Side-chain changes in a minibinder designed against MazF

The target is the transcriptional modulator of MazE/toxin, MazF.

Target sequence: MERFVKGDVVVVPFPFSDLSTVKRRPALVVAAPGGDDIILCQITSQQIRDRYAVGITEADFTEGTLRKSSNVRPNRLFSASTNLILYRAGHLNDPAVTSVIDRIIEILQAE

Starting binder sequence: DKEKFEILKSMYREVMNDPSISPKRKKYMREFFKSVEAHPEMTSMYYSMALGGIPPLLDWLEEDAEEDEDDDYQ

Predicted structure:
């Protein structure tokens, strides 16, 4: 049985082709609270102008990597059933994960 | 999941009927909802992406349209 943990970088189907195809996108597991669903945070290779984005590079991975320098988007949370996860691409080191979690907390506490 | 689908459909209709929303952003929302219709197994995930409301969803859809095709980083 495959389980995903906080810090895993996974690939999910993403819904931006309007026909018979979906795109595949990386996302960071930020919580696995039990049951079949996990809480995910968007990863993008685009330049991001908002103050919440956390940049990640190859050096931030303890396992695996992404082809491009990327940004984790703490303001782009979503959830998915684990059976939708296509595969695990890698795992981020604890400081990078902590940085993302801290920014999620900041967002949740904001007025 | 039928309730989540109906909420997504309501959001789609609201976007299409809002004259202040650009044709480009309406196009992205139409593509999103076509994917919602084609992939009922992903309804809950799509719904969770939409929880921030229409403006943040449209921003997300527009940003992702600019990401490279097949950008799974393999």
């Amino acid at each position: 049985m495959e389980r995903f943990v906080k810090g895993d970088v996974v690939v999910v189907p993403f819904p931006f082709s309007d026909l018979s195809t979906v795109k595949r996108r990386p996302a960071l597991v930020v919580a696995a609270p039990g049951g079949d669903d996990i809480i995910l945070c968007q990863i993008t290779s685009q330049q991001i102008r908002d103050r919440y984005a956390v940049g990640i590079t190859e050096a931030d991975f303890t396992e695996g990597t992404l082809r491009k320098s990327s940004n984790v988007r703490p303001n782009r949370l979503f959830s998915a059933s684990t059976n939708l996860i296509l595969y695990r691409a890698g795992h981020l080191n604890d400081p990078a994960v902590t940085s993302v979690i801290d920014r999620i907390i900041e967002i949740l506490q904001a007025e | 999941d039928k309730e989540k689908f109906e909420i997504l459909k309501s959001m789609y209709r609201e976007v299409m009927n809002d004259p202040s929303i650009s044709p480009k952003r309406k196009k992205y929302m139409r593509e999103f909802f076509k994917s919602v219709e084609a992939h009922p197994e992903m309804t809950s995930m799509y719904y969770s992406m939409a929880l921030g409301g229409i403006p943040p969803l449209l921003d997300w859809l527009e940003e992702d349209a600019e990401e490279d095709e097949d950008d799974d980083y393999q």

Every structure and outcome here is a computational prediction, and none comes from a laboratory measurement.

The first step, Y46V+S48H+D68L, ranks lower than the starting design. Binder Val46 still meets the target's Pro15, but His48 loses the serine's contact with target Phe78 and its hydrogen bond to the Ser79 backbone. Leu68 gives up a salt bridge to target Lys68 and only grazes Arg25. The lost polar bonds may explain the result, though no single change can be blamed.

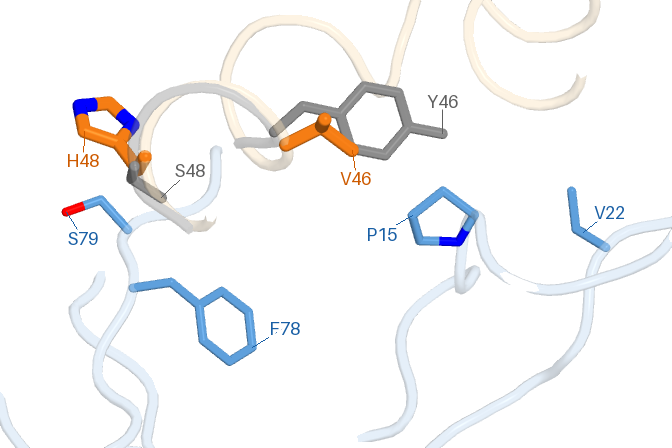
S48H and Y46V near target Pro15, Phe78 and Ser79, with old side chains in gray, new ones in orange and target residues in blue. The close-ups each come from a single predicted structure, whose polar contacts are dashed; the text follows the consensus of the predictions, so the two can differ.

D72Y, also made on the starting design, is predicted to be beneficial. In the binder's acidic tail, Asp72 forms a salt bridge with target Arg24 and a hydrogen bond with Tyr87. The tyrosine instead lies against the target's Pro26, Thr44, Ser45 and Leu66 and bonds to the backbone of Ser45 and Arg67. Covering this partly nonpolar surface seems worth more than the charge pair. This design becomes the current lead.

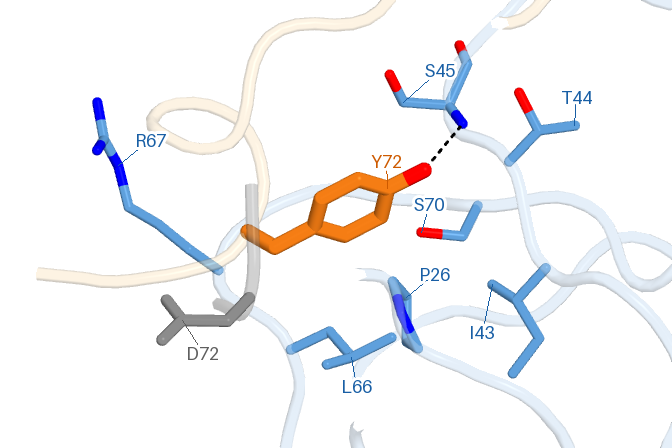
D72Y near target Pro26, Thr44, Ser45 and Leu66, with the old binder superimposed on the new pose.

With M45A, the design ranks far lower than the current lead. Met45, in the binder's third helix, spans the target's Phe78, Ala80 and Leu84, while alanine reaches only Ala80. The shorter side chain probably leaves this hydrophobic patch underfilled.

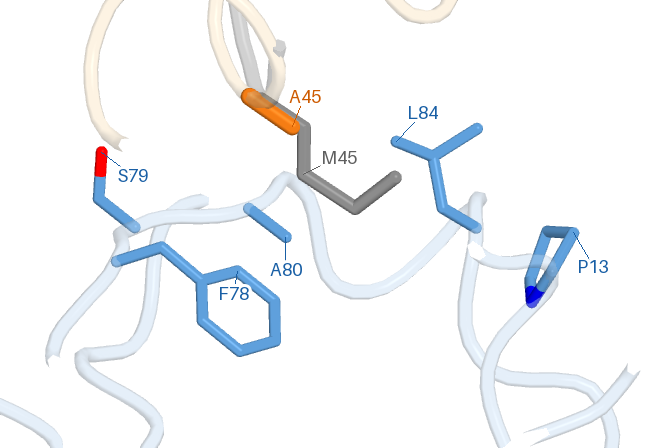
M45A beside target Phe78, Ala80 and Leu84.

The next step, D64L, ranks higher and is carried forward. Asp64, in the binder's fourth helix, touches target Phe14 and Phe16 and pairs with Arg25. Leucine keeps Phe14 and finds Leu19, and the binder settles into a different position, where its Tyr28 also meets target Leu19. A hydrocarbon side chain plausibly suits these neighbors better than a carboxylate, which is costly to strip of water.

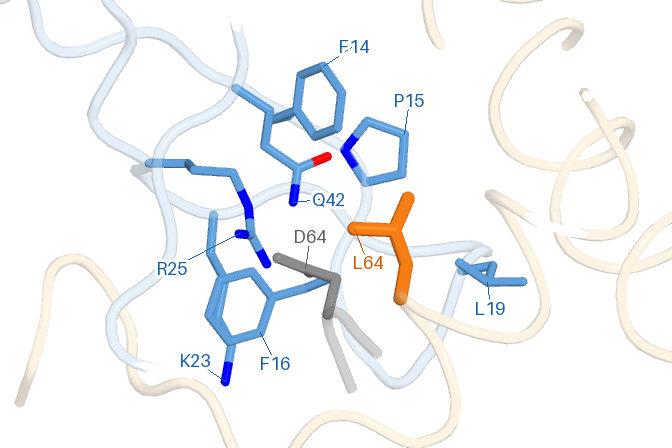
D64L among target Phe14, Phe16, Leu19 and Arg25.

E31Y+M45V+Y73K is predicted to be deleterious. Binder Tyr31 removes a negative charge near target Asp18 but leaves Leu19, while Val45 keeps the methionine's partners. Lys73 abandons the tyrosine's broad contact, which includes target Pro26, Leu66 and Arg67, and brings a positive charge close to Arg24. That is a plausible cost, but the step does not isolate it.

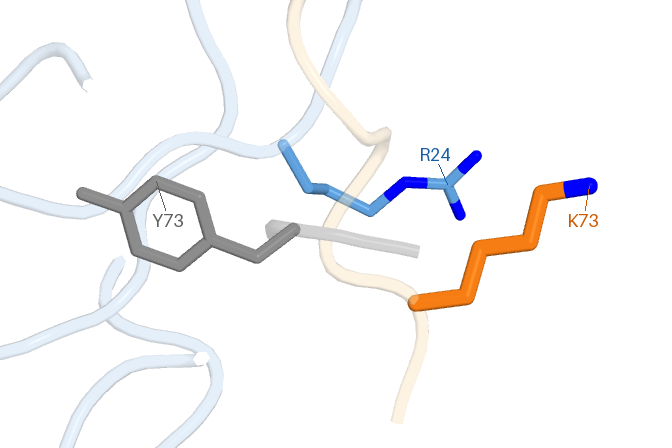
Y73K beside target Arg24, with the old binder superimposed on the new pose.

The charge reversal E63R ranks worse than the current lead. Binder Glu63 forms salt bridges with the target's Arg73 and Arg76. Arginine forfeits these and sits close to Arg73, so attraction presumably gives way to repulsion.

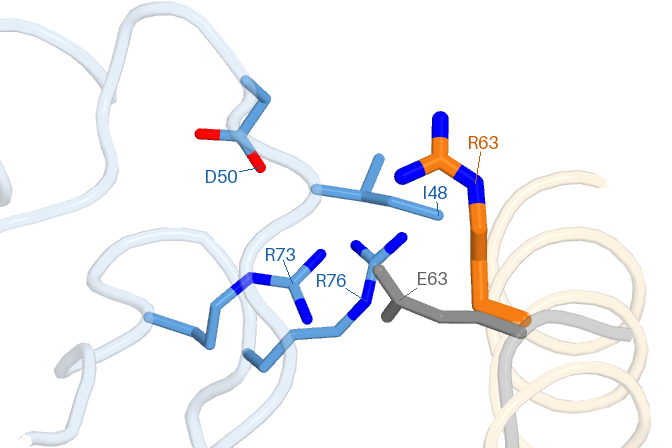
E63R facing target Arg73 and Arg76.

Y28D ranks lower. Tyr28, in the binder's second helix, rests against target Leu19, whereas aspartate finds no lasting partner. A short, charged group appears to be a poor substitute for a ring beside this leucine.

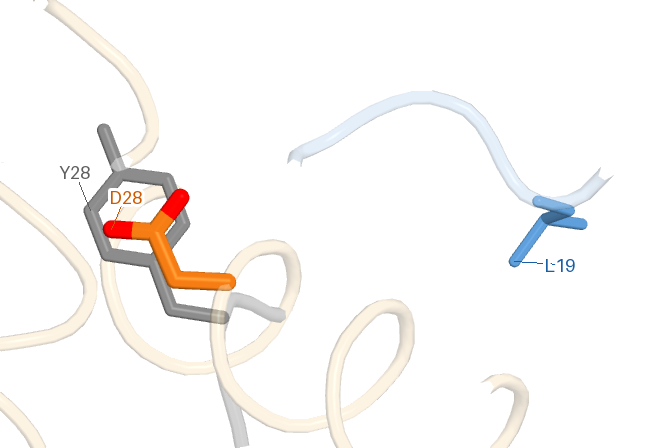
Y28D near target Leu19.

Y46F+L64T+Y72D is predicted to be deleterious. Binder Phe46 preserves the contact with target Pro15, but Thr64 exchanges Leu19 for Phe16, and the binder moves. Tyr72, which in the current lead lies along target Arg24, Pro26, Leu66 and Arg67, becomes an aspartate that just brushes Arg67. Both earlier gains are disturbed at once, so their shares cannot be separated.

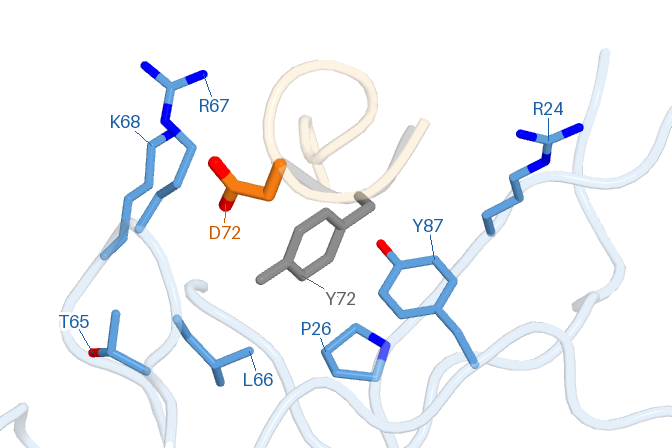
Y72D near target Arg24, Pro26, Leu66 and Arg67.

The design carrying E63H ranks worse. Histidine makes a hydrogen bond to target Arg76, but the glutamate's salt bridges are gone. Together with E63R, this suggests that the negative charge itself matters, and that avoiding repulsion is not enough.

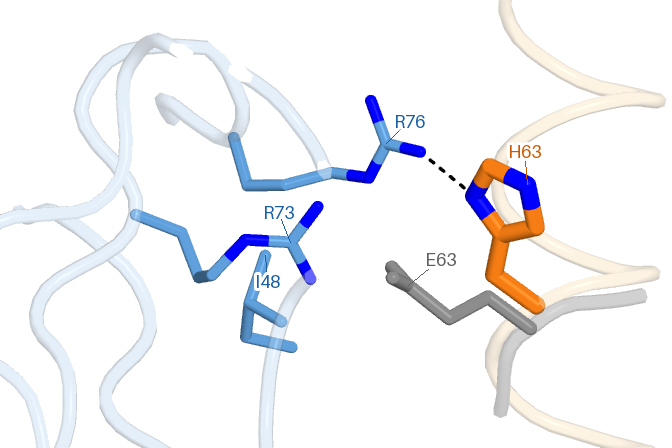
E63H beside target Arg73 and Arg76.

S35P+Y46I+Y72R ranks below the current lead. Binder Ile46 still touches target Pro15, but Pro35 loses Ser20, and proline, lacking an amide hydrogen, may disturb the second helix. Arg72 makes no stable contact where the tyrosine lay between target arginines. The binder is also displaced, with its Tyr28 and Glu31 leaving target Leu19. Any of these effects could contribute.

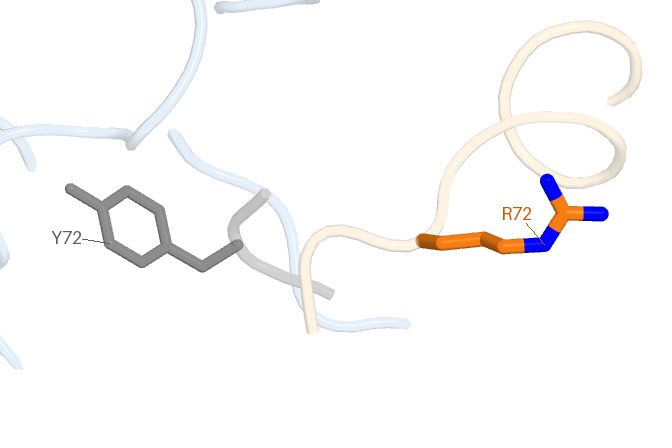
Y72R, with the old binder superimposed on the new pose and no target residue near enough to be drawn.

E31N+S35N+E67Y ranks better and becomes the current lead. Binder Asn31 removes the like charge near target Asp18 while keeping Leu19 and adding Ser20. Where Ser35 simply touches target Ser20, Asn35 also hydrogen-bonds to the backbone of Leu19 and Thr21. Binder Tyr67 gives up the glutamate's bonds to target Arg25 and Thr44, but lies against Ser45 and Gln46 and bonds to Ser45. Nearby, binder Asp68 gains target Ser17 and Lys23. Neutral amides seem well matched to an exposed loop backbone, although the credit belongs to the changes as a group.

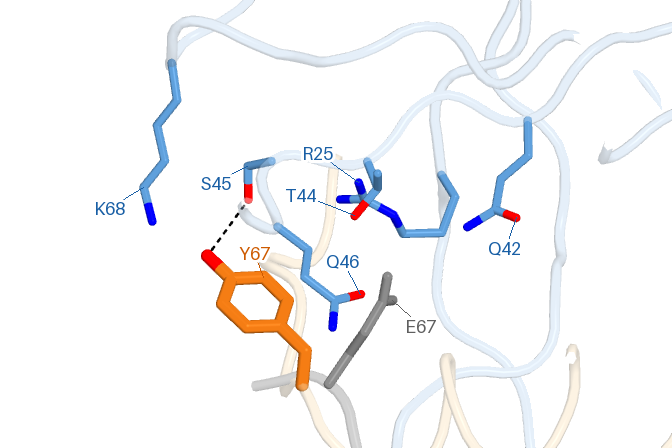
E67Y near target Arg25, Thr44, Ser45 and Gln46.

E41D+A65Q+D70W ranks lower. Binder residue 41 hardly reaches target Leu84 in either form, and Gln65 trades the alanine's contact with Leu19 for a hydrogen bond to Ser17. Trp70 exchanges a salt bridge with target Lys68 for broad contact that includes Val11, Pro26 and Tyr87. Binder Tyr28 and Leu61 also lose target Leu19, which may outweigh the surface the tryptophan covers.

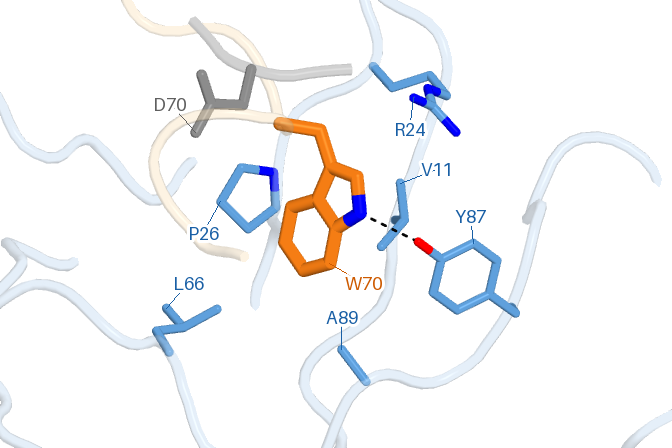
D70W against target Val11, Arg24, Pro26, Leu66 and Tyr87.

The reversion L64D is predicted to be strongly deleterious. Aspartate recovers its salt bridge to target Arg25 and its contact with Phe16, but loses Leu19. The binder repositions, and its Tyr28 and Asn35 lose their hold on that leucine too. Leu64 therefore appears to support an arrangement on which the second helix depends.

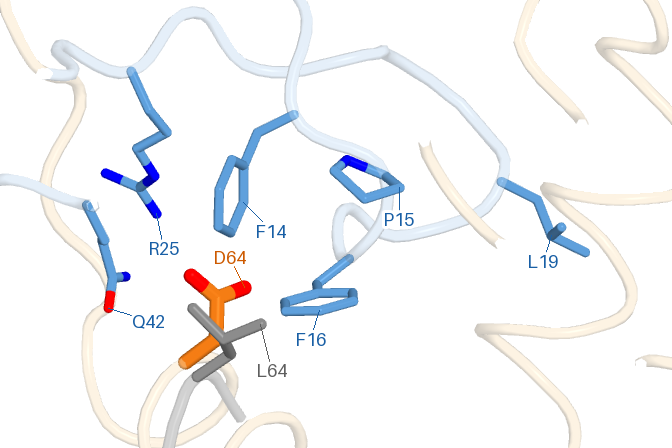
L64D among target Phe14, Phe16, Leu19 and Arg25.

K34A+M45L+E69D ranks worse. Binder Lys34 has only a marginal contact with target Ser20 to lose. Leu45 keeps target Phe14 and Phe78 but misses Ala80, and Asp69 retains most of the glutamate's bonds, including those to target Arg25, Thr44 and Ser45. These modest differences do not clearly explain the outcome.

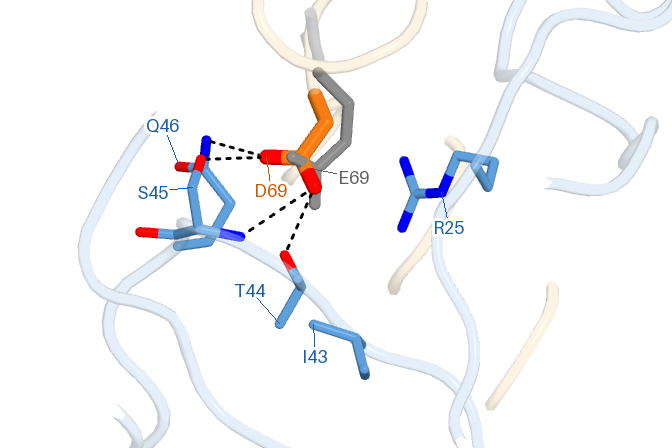
E69D beside target Arg25, Thr44, Ser45 and Gln46.

A65I ranks far worse than the current lead. Like alanine, isoleucine touches target Leu19, and it adds Asp18, but binder Tyr28 loses Leu19 and Asn35 loses Thr21. Since Tyr28 also loses its partner in the design with Gln65, a larger side chain here may crowd the target's loop.

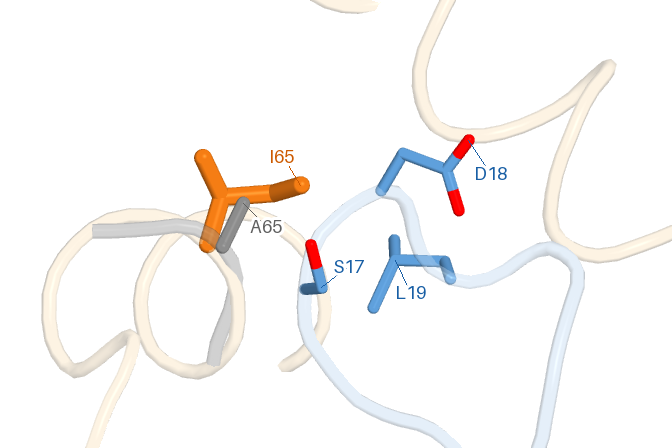
A65I beside target Ser17, Asp18 and Leu19.

Y28E+N35Y+L64T is predicted to be highly deleterious. Binder Glu28 has no consistent partner, Tyr35 replaces the asparagine's backbone hydrogen bonds with contacts to target Pro15 and Val22, and Thr64 keeps Phe14 but turns to Arg25. The binder sits differently, and each change removes an interaction with target Leu19, a likely shared cause.

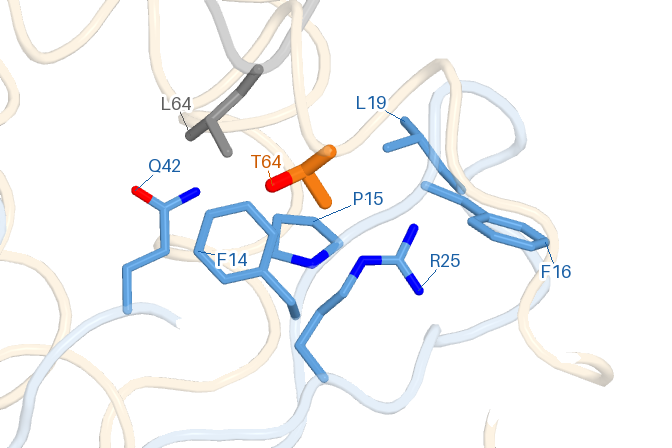
L64T near target Phe14, Leu19 and Arg25.

With L61F, the design ranks lower. Both side chains touch target Leu19, so the direct contact explains little. Binder Ala65 loses Leu19 and Asn35 loses Thr21, hinting that the bulkier ring unsettles its neighbors.

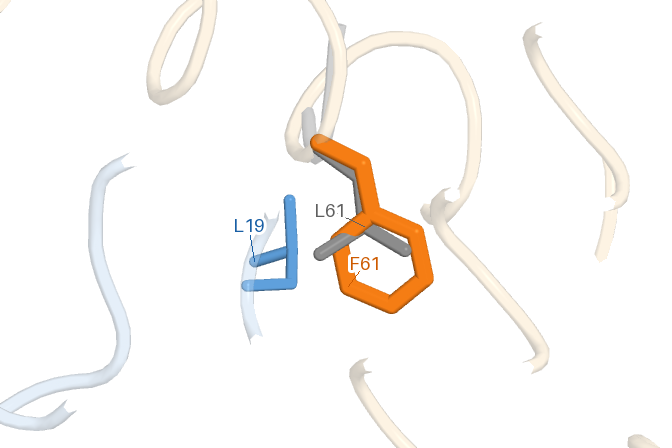
L61F beside target Leu19.

Y28F is predicted to be neutral, and the current lead stays. Phenylalanine meets target Leu19 as tyrosine does. Set beside Y28D, this suggests that the ring does the work and the hydroxyl is dispensable.

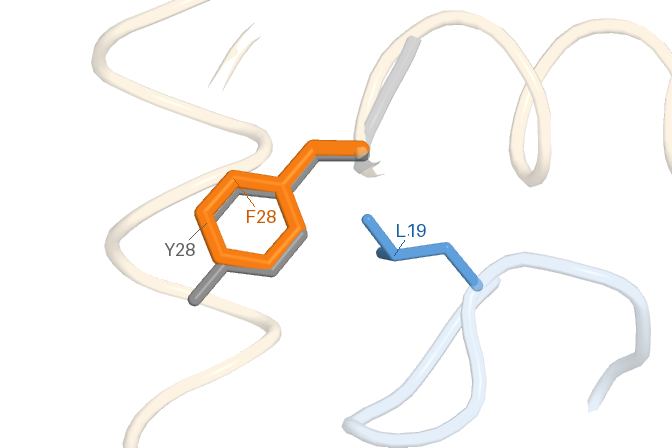
Y28F beside target Leu19.

The best design overall carries E31N+S35N+D64L+E67Y+D72Y. It ranks far higher than the starting design, and its interface is predicted with confidence.

Final binder sequence: DKEKFEILKSMYREVMNDPSISPKRKKYMRNFFKNVEAHPEMTSMYYSMALGGIPPLLDWLEELAEYDEDDYYQ

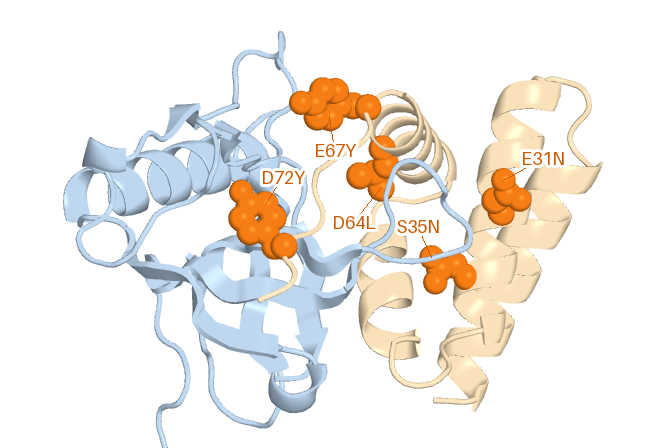
The final complex, with the target in pale blue, the binder in pale orange and side chains that differ from the start as orange spheres.

Against MazF, the predictions favor a close hydrophobic fit around the target's Phe14 and Leu19. On the binder, that means leucine at 64, an aromatic ring at 28, leucine rather than phenylalanine at 61 and a small alanine at 65. Met45 covers the target's Phe78 and Ala80, while binder Phe32, Tyr46 and Trp60 add contacts with target Pro15, Phe14 and Phe78 whose individual worth is untested.

Around this core, the predictions favor an acid at binder position 63, facing target Arg73 and Arg76, and tyrosine at 72, against target Pro26 and Leu66. Binder Asn31 and Asn35, along the target's Leu19 loop, and Tyr67, beside its Ser45, are supported only as a set. They disfavor acids at binder positions 28 and 64, a neutral or positive residue at 63, truncation to alanine at 45 and extra bulk at 61 or 65. At 64 and 72, a well-placed larger, uncharged side chain is predicted to serve better than a salt bridge.